The target is an ArsR family transcriptional regulator from Corynebacterium, or possibly one domain of it. Its site combines a helical surface with neighbouring loops and a stretch of strand, and the binder is a nanobody.

The target's sequence is: MRSSLVVSECDNAPLQRLKATQLFKTLSDPTRLQILYILAQNQGTNICAIELSDALKVSPPTVTHHMKKLMDTNLVTRHKTGKWAYYKLVPDTFRRVHRLIDSL

The starting nanobody is: QVQLQESGGGLVQPGGSLRLSCAASGFNILFFAMSWVRQAPGEGREWVSSISALSGETYYADSVKGRFTIARDNVKNTLYLLMDSLKSDDTAVYYCARGHPAYGFFSSWGQGTQVTVSS

Backbone model:
């Protein structure tokens, strides 16, 4: 008795791929990838938009735009400590992307 | 936590040379603009030099251009200021700072190292 229960597993796969497409679209930008590398190398320090703007050679409004896209997909979260804001990677979101790729 | 520790200051004769070091911890220096700022007795702080994040472009105040060289060692996570042809006007406490004057602020500072140029 093996084939009838596989239908339930297949019912979820298209929705998982559609949600993963949204994550891959967010990750497919060279500026957003560089932001993620900077964050990964400097976790736990406060990083301002102007510091990212300088490192990436893009305007502060452009940094704000990219950070919004990363936060909207839960790849990054923003935290405030007093007047400072910093960003953290969200490991669970990256693990979900890994699992989806491995399932191909 | 971010820390910046300067060293290498001292007493030197006019025309002499010094190398200042700034050991950074808590962040990777490659990804941030870094600056040297100095303060002479009884005066405000004066920006001296900066190196940009990643690309490593260098910038100098007119008063030190051609005499000072900013550099970094990404393996040691250390910023340097190589000072040649020192003048009495260069006497100051030299601070290492994360940032660039164009930002309008510096996010972290060291405690400073004294450079004294006198005969």
């Amino acid at each position: 008795m093996r084939s009838s229960l596989v239908v339930s597993e297949c019912d979820n796969a298209p929705l998982q791929r559609l949600k993963a497409t949204q994550l891959f679209k967010t990750l497919s930008d060279p500026t957003r990838l560089q932001i993620l590398y900077i964050l990964a190398q400097n976790q736990g320090t406060n990083i301002c938009a102007i510091e990212l703007s300088d490192a990436l050679k893009v305007s502060p409004p452009t940094v704000t735009h990219h950070m919004k896209k990363l936060m909207d997909t839960n790849l990054v979260t923003r935290h405030k400590t007093g007047k400072w804001a910093y960003y953290k990677l969200v490991p669970d979101t990256f693990r979900r992307v890994h699992r989806l790729i491995d399932s191909l | 936590q971010v820390q910046l520790q300067e060293s290498g200051g001292g007493l030197v004769q006019p025309g002499g040379s010094l190398r200042l070091s700034c050991a950074a911890s808590g962040f990777n220096i490659l990804f941030f603009a870094m600056s040297w700022v100095r303060q002479a007795p009884g005066e405000g702080r004066e920006w001296v030099s900066s190196i940009s994040a990643l690309s490593g472009e260098t910038y100098y105040a007119d008063s030190v251009k051609g005499r000072f060289t900013i550099a970094r060692d990404n393996v040691k996570n250390t910023l340097y200021l190589l000072m040649d042809s020192l003048k009495s006007d260069d006497t100051a406490v030299y601070y290492c700072a994360r940032g660039h004057p164009a930002y309008g602020f510096f996010s972290s500072w060291g405690q400073g190292t004294q450079v004294t140029v006198s005969s």

Residues are numbered sequentially along each chain, not by an antibody scheme. At the start, the binder's CDR1 loop lies against the target around Ile38, Asn42 and Ile47, and CDR2 reaches the target's Ala55 and Lys57. CDR3 covers a patch that includes the target's hydrophobic Ile50 and Trp84 and acidic Glu51 and Asp54.

Every structure and outcome here is computed, and none comes from an experiment. Each mutant is made from the best design so far and compared with it, and only an improvement is carried forward.

Could glycine in place of the binder's Ser107 weaken the interaction with the target? Unlikely; predicted binding stays similar. This CDR3 serine hydrogen-bonds to the target's Glu51, whereas glycine makes no lasting contact, and the binder's Phe105 also loses touch with the target's Trp84. The serine's bond appears dispensable, but nothing is gained, so we keep the starting design.

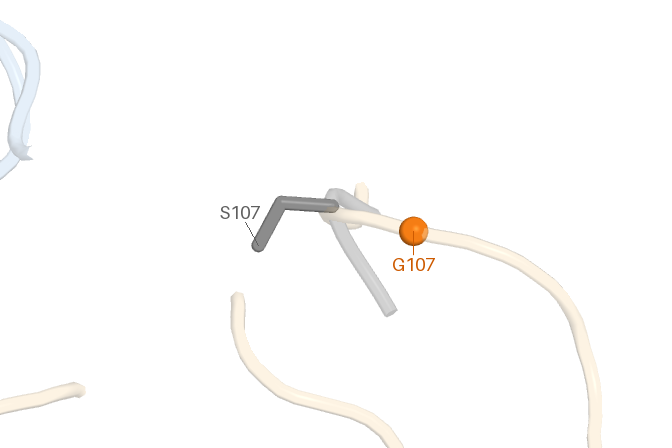
Glycine in place of Ser107, with the old binder overlaid on the new pose, the old side chain gray, the new residue orange and no target residue (blue in other close-ups) near enough to draw. Only one of the repeated predictions is pictured each time, with dashes for its possible hydrogen bonds; the discussion ignores those that don't recur across predictions.

Is binding diminished with threonine in place of Tyr103 and tyrosine in place of Ser107? Yes, greatly, by prediction. In CDR3, Tyr103 rests against the target's Ile50 and Asp54 and hydrogen-bonds to the latter. The mutant cannot be placed reliably on the target. Threonine may be too short, or the new tyrosine may crowd the target's Glu51, but we cannot separate the effects.

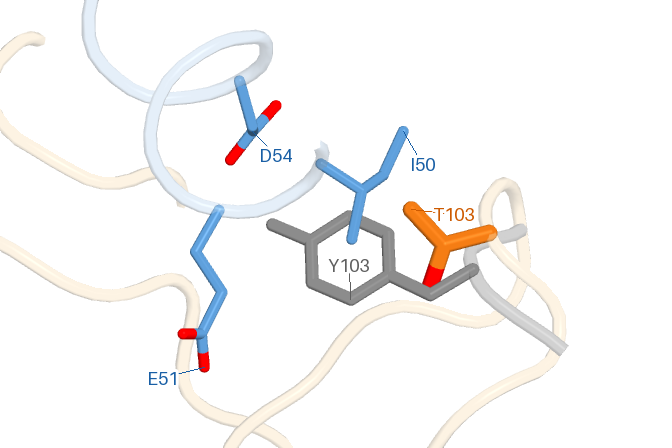
Threonine in place of Tyr103, overlaid on the earlier pose beside the target's Ile50, Glu51 and Asp54.

What do you think: do tyrosines in place of Asn28 and Arg98 push affinity up or down? Far down, in the prediction. Asn28 in CDR1 makes a backbone hydrogen bond to the target's Asn42. Arg98 in CDR3 hydrogen-bonds to the target's Thr45 and the backbone of Asn46, and forms a salt bridge with Glu51. No convincing complex emerges, plausibly because tyrosine cannot supply arginine's charge, though either mutation could contribute.

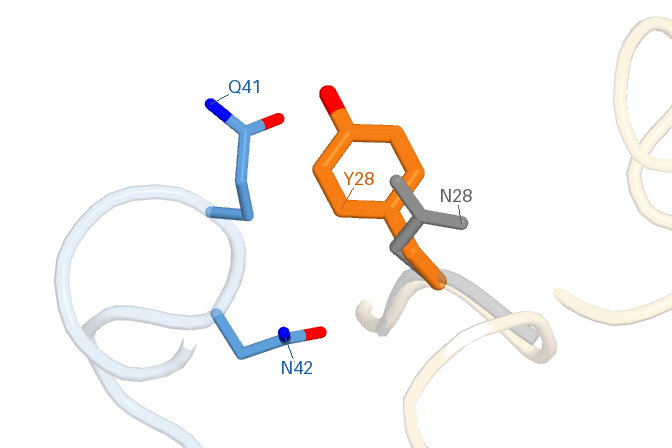
Tyrosine in place of Asn28, overlaid near the target's Gln41 and Asn42.

With tyrosine in place of Phe31 and aspartate in place of Ser107, would the binder hold on more firmly? No, it is expected to hold far less firmly. Phe31 in CDR1 lies against the target's helical Ile38 and Gln41, and the mutant's position is uncertain. The added hydroxyl may fit poorly there, while aspartate could repel the target's Glu51, the serine's former partner.

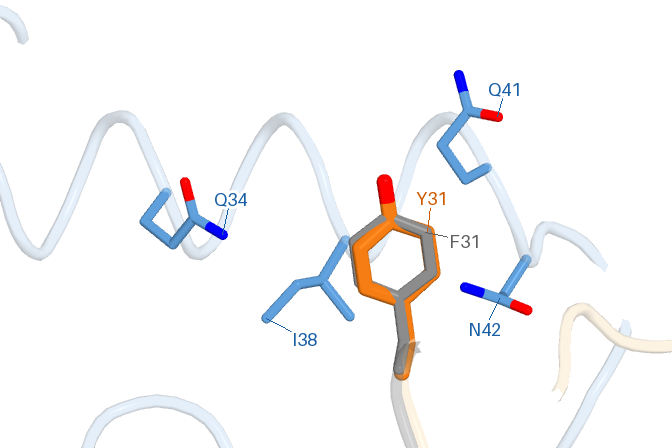
Tyrosine in place of Phe31, overlaid near the target's Gln34, Ile38, Gln41 and Asn42.

Up, down or flat: where does binding go with aspartate in place of Glu57? Flat, as computed. The binder's Glu57, in CDR2, forms a salt bridge with the target's Lys57. Aspartate has the same charge but is a carbon shorter, and it holds no steady contact. That bridge seems to contribute little, and we stay with glutamate.

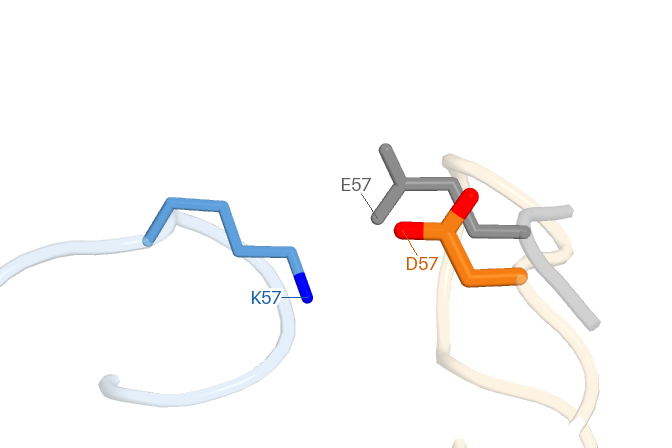
Aspartate in place of the binder's Glu57, with the target's Lys57.

If we put tyrosine in place of Phe32, do we lose affinity? Yes, predicted affinity falls sharply. This CDR1 ring nestles against the target's Asn42, Ile47 and Glu51, and with tyrosine the binder finds no dependable fit. The only addition is a hydroxyl, which suggests a snug spot with no room, or no suitable partner, for that polar group.

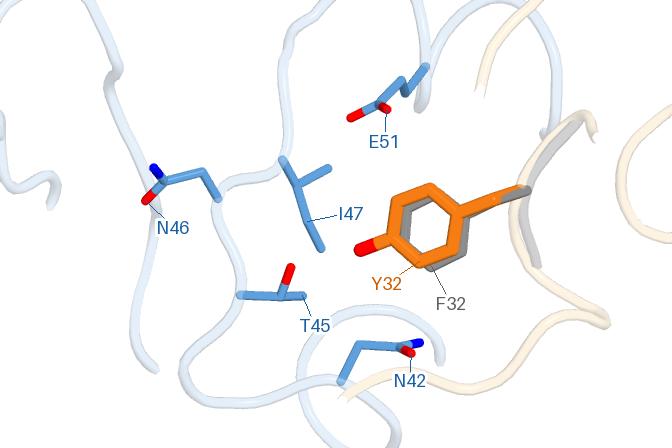
Tyrosine in place of Phe32, overlaid near the target's Asn42, Ile47 and Glu51.

Could glutamine in place of Leu54, with glycine in place of Arg98, weaken the interaction? Yes, it is predicted to weaken greatly. The binder's Leu54, in CDR2, makes a hydrophobic contact with the target's Ala55. Glutamine is more polar, and glycine removes the entire side chain that reaches the target's Thr45, Asn46 and Glu51. Either could explain why no clear binding arrangement remains.

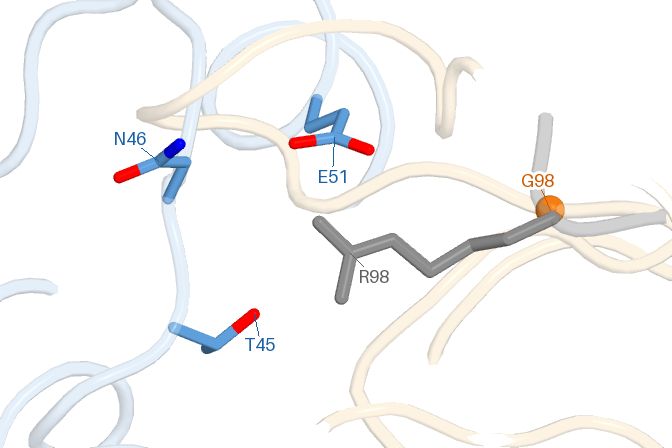
Glycine in place of Arg98, overlaid near the target's Thr45, Asn46 and Glu51.

Is binding diminished with leucine in place of Phe31? Yes, modelled binding is diminished. Leucine is still hydrophobic, yet the mutant has no trustworthy placement. Greasiness alone seems insufficient against the target's Ile38 and Gln41, where the broad, flat phenyl ring probably covers the helix better.

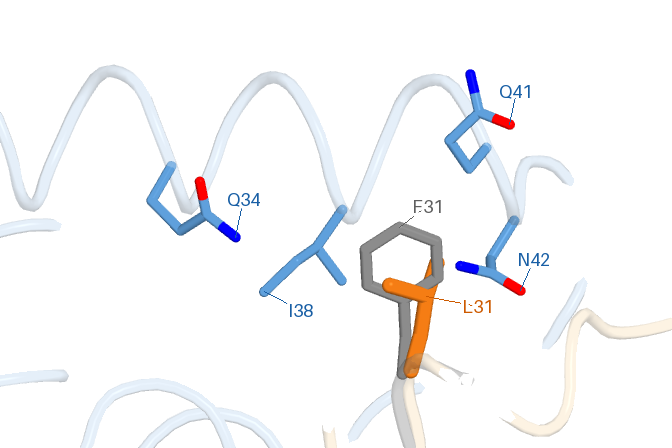
Leucine in place of Phe31, overlaid near the target's Gln34, Ile38, Gln41 and Asn42.

Would you say tyrosines in place of Leu54 and Phe105 push affinity up or down? Down, according to the prediction. Leu54 touches the target's Ala55, while Phe105 in CDR3 leans on the target's Ile50 and Trp84. Both side chains grow larger and more polar, but the resulting complex is too uncertain to show which is responsible.

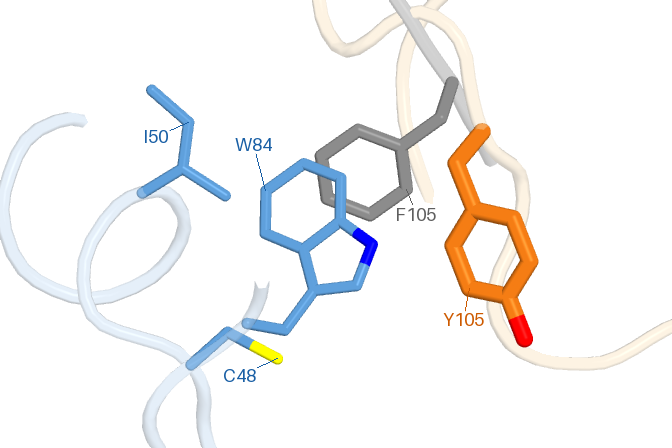
Tyrosine in place of Phe105, with the target's Cys48, Ile50 and Trp84.

Given lysine in place of Arg98 and tyrosine in place of Phe105, would the binder grip more firmly? No, the predicted grip is far weaker, and no reliable contacts can be read. Lysine keeps the positive charge but lacks the branched guanidinium group that can engage the target's Thr45, Asn46 and Glu51 together. Charge alone may not suffice, although this pair does not isolate the lysine.

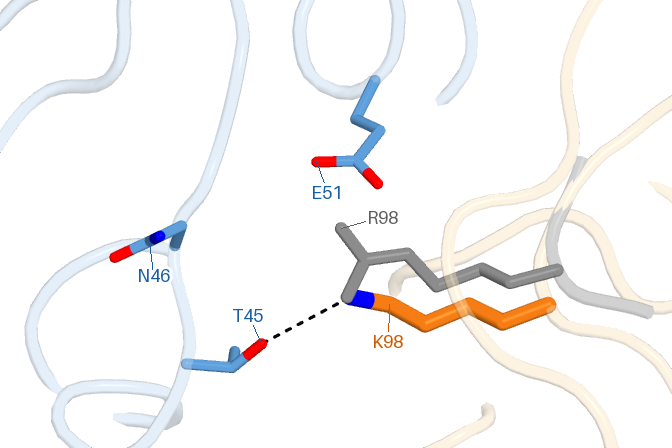
Lysine in place of Arg98, with the target's Thr45, Asn46 and Glu51.

Up, down or flat: what follows from lysine in place of Ala33? Predicted binding goes up. This CDR1 alanine only grazes the target's Asp54, whereas lysine lies along it and forms a salt bridge. A long, positive side chain appears to suit that acid.

The neighbours adjust as well. The binder's Tyr103 gives up its contacts with the target's Asp54, the backbone of the binder's Ala53 gains a hydrogen bond to it, and Phe105 picks up the target's Glu51 and Tyr86. We carry Lys33 forward in the best design so far.

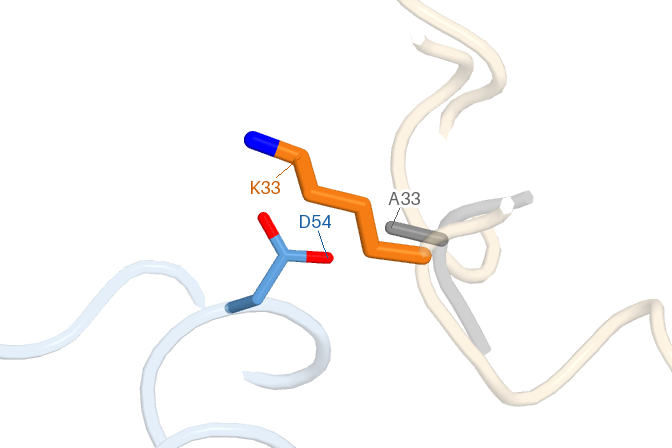
Lysine in place of Ala33, with the target's Asp54.

If we now put valine in place of Phe31 and tryptophan in place of Phe105, do we lose affinity? Yes, computed affinity drops steeply. At this stage Phe31 covers the target's Tyr37, Ile38 and Gln41, and Phe105 sits among its Cys48, Glu51, Trp84 and Tyr86. The mutant has no settled position; valine may be too small for the first patch, or tryptophan too large for the second.

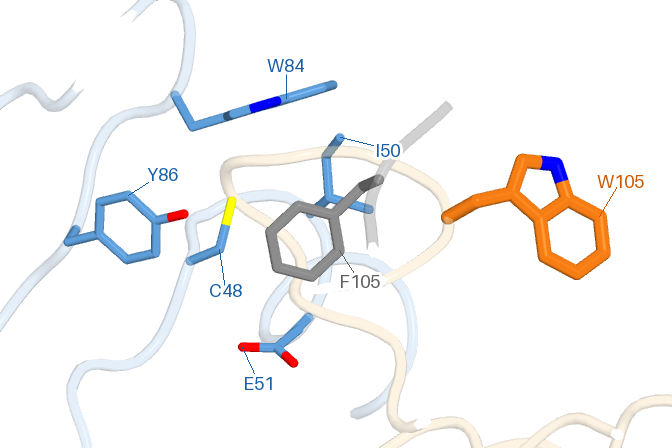
Tryptophan in place of Phe105, overlaid near the target's Cys48, Glu51, Trp84 and Tyr86.

Could asparagine in place of Ala53, with tryptophan in place of Phe105, weaken the interaction? Yes, a large loss is expected. Ala53 in CDR2 touches the target's Ala55 while its backbone bonds to Asp54, so there may be little room for asparagine. No credible complex results. Tryptophan is again a suspect, but it has not been tested alone.

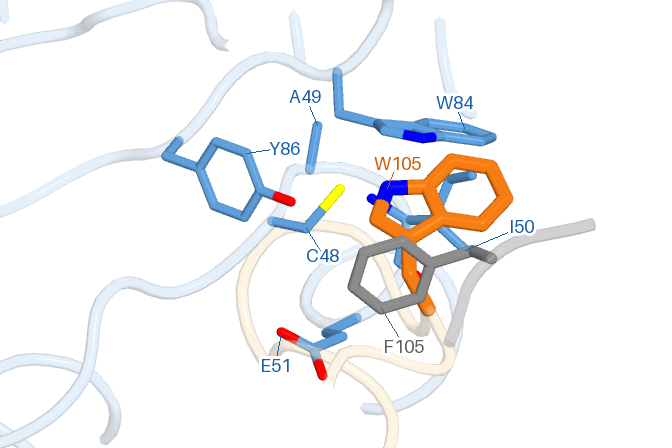
Tryptophan in place of Phe105, overlaid near the target's Cys48, Ala49, Ile50, Trp84 and Tyr86.

Is binding diminished with glycine in place of Ala53 and tyrosine in place of Phe105? No, it is predicted to be greatly enhanced. Gly53 loses the contact with the target's Ala55 but keeps the backbone bond to Asp54, and the binder's Ser52 now hydrogen-bonds to that aspartate too. Tyr105 retains the target's Cys48, Glu51, Trp84 and Tyr86 and also touches Ile50.

Removing a methyl group may let CDR2 settle around the aspartate. Tyr105 appears in earlier mutants that fare worse, so its effect may depend on its surroundings, or its partner mutations may decide the outcomes. We carry both mutations forward and credit neither alone.

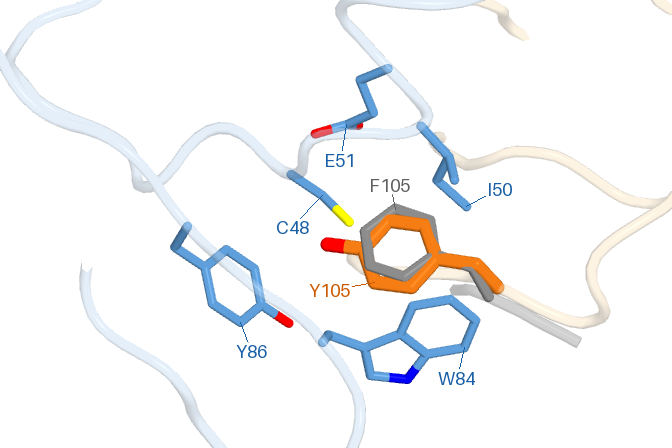
Tyrosine in place of Phe105, with the target's Cys48, Ile50, Glu51, Trp84 and Tyr86.

Which way would you expect lysines in place of Asn28 and Ala102 to push affinity? Up, the prediction says. Lys28 keeps the backbone bond to the target's Asn42 and adds a hydrogen bond to Gln41. Position 102 in CDR3 has no persistent contact before or after. The contacts point to Lys28, though extra positive charge near an acidic site might also help. Both lysines join the best design so far.

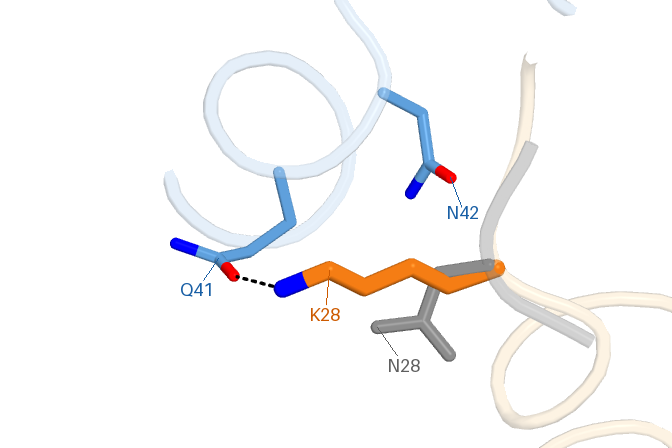
Lysine in place of Asn28, with the target's Gln41 and Asn42.

With leucine in place of Arg98 and histidine in place of Gly99, would the binder hold on more firmly? No, far less firmly, as modelled. Leucine cannot reproduce arginine's hydrogen bonds or salt bridge, and histidine adds bulk where Gly99 just brushes the target's Glu51. Either change to CDR3 could account for the lack of a well-defined complex.

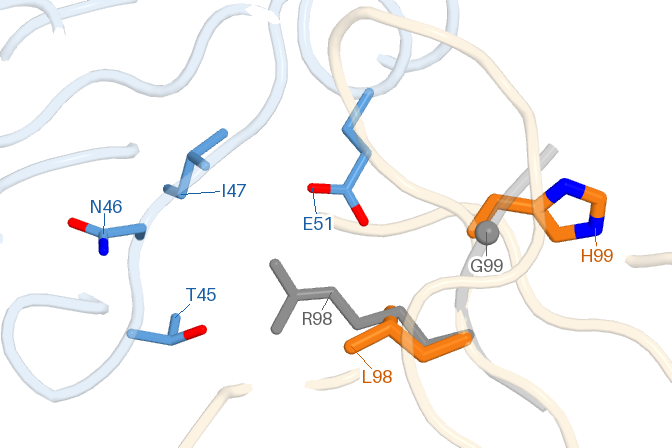
Leucine in place of Arg98 and histidine in place of Gly99, overlaid near the target's Thr45, Asn46, Ile47 and Glu51.

Up, down or flat: binding with threonine in place of Lys28 and phenylalanine in place of Tyr105? Down, as computed. Thr28 preserves the backbone bond to the target's Asn42 but loses the bond to Gln41. Phe105 keeps the ring's partners and adds the target's Ile50, which Tyr105 no longer steadily touches by this stage. The lost bond is a plausible cause, but the contacts do not reveal what the tyrosine's hydroxyl is worth.

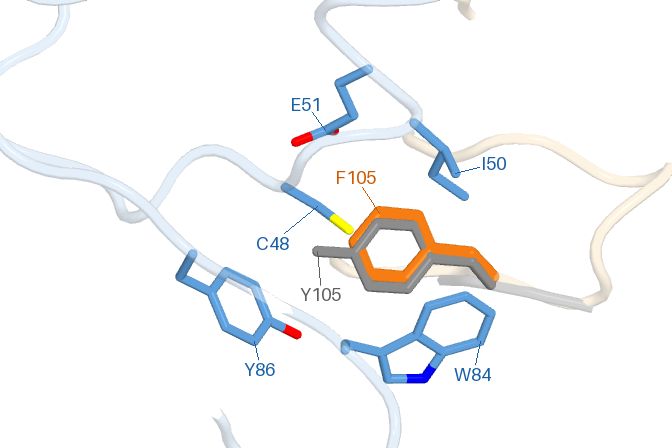
Phenylalanine in place of Tyr105, with the target's Cys48, Ile50, Glu51, Trp84 and Tyr86.

If we put leucine in place of Phe31 and isoleucine in place of Arg98, do we lose affinity? Yes, the predicted loss is large, and the binder's placement becomes doubtful. Leucine at position 31 is already unfavorable alone in the starting design. Isoleucine probably compounds that by offering nothing polar to the target's Thr45, Asn46 and Glu51.

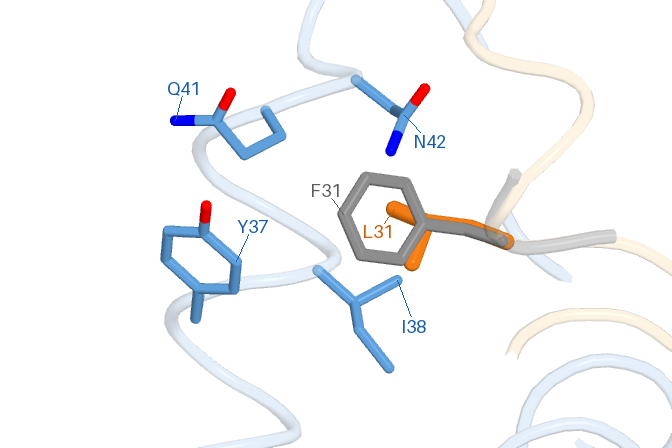
Leucine in place of Phe31, overlaid near the target's Tyr37, Ile38, Gln41 and Asn42.

Could tyrosine in place of Glu57, with arginine in place of Tyr105, weaken the interaction? Yes, severely, by prediction. The binder gives up the acid that pairs with the target's Lys57 and the ring that meets Trp84 and Tyr86, and no dependable arrangement takes over. Since the aspartate mutant loses that salt bridge at little cost, the missing ring is the likelier cause, though the new tyrosine could also interfere.

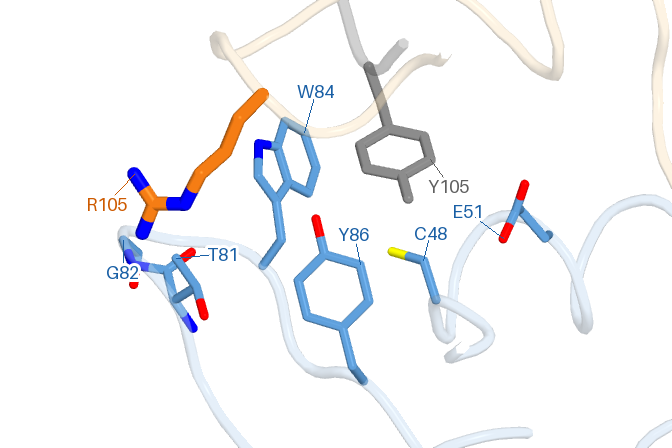
Arginine in place of Tyr105, overlaid near the target's Cys48, Glu51, Trp84 and Tyr86.

The best design overall has lysines in place of Asn28, Ala33 and Ala102, glycine in place of Ala53 and tyrosine in place of Phe105. It is predicted to bind far better than the starting nanobody, and its interface is modelled with confidence.

Its sequence is: QVQLQESGGGLVQPGGSLRLSCAASGFKILFFKMSWVRQAPGEGREWVSSISGLSGETYYADSVKGRFTIARDNVKNTLYLLMDSLKSDDTAVYYCARGHPKYGYFSSWGQGTQVTVSS

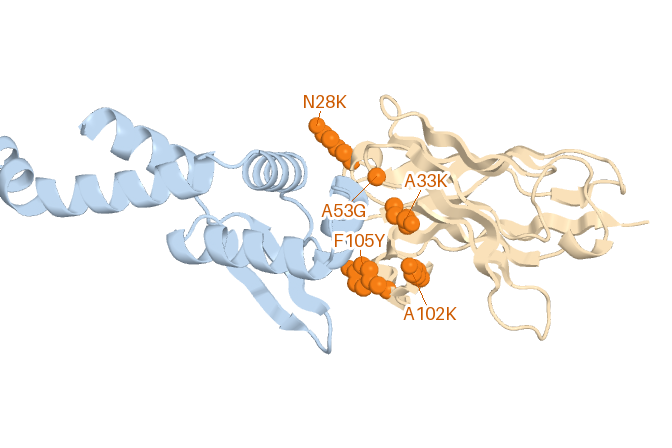
The whole final complex, with the target pale blue, the binder pale orange and the side chains that differ from the start as orange spheres.

So what does this target want from a binder? The predictions favor positive charges and hydrogen-bond donors facing its acids. The binder's Arg98 links the target's Glu51 to the loop at Thr45 and Asn46, and every mutant lacking it fares far worse, although each carries another mutation too. Around the target's Asp54, the favored arrangement is the binder's Lys33, Ser52 and the backbone of a small Gly53. A long donor at binder position 28 appears useful for reaching the target's Gln41.

The predictions also favor aromatic rings of particular sizes: phenylalanine at binder positions 31 and 32, against the target's Ile38 and Ile47 respectively, and tyrosine at 105, in the company of Lys33 and Gly53, against the target's Trp84 and Tyr86. The binder's His100 and Tyr103 cover the target's Ile50, and its Leu54 covers Ala55, while the polar contacts of binder positions 57 and 107 seem optional. The predictions argue against a hydroxyl on Phe32 or an aliphatic replacement for Phe31 and, less directly, against replacing Arg98, enlarging position 53 or 99, or putting tryptophan or arginine at 105.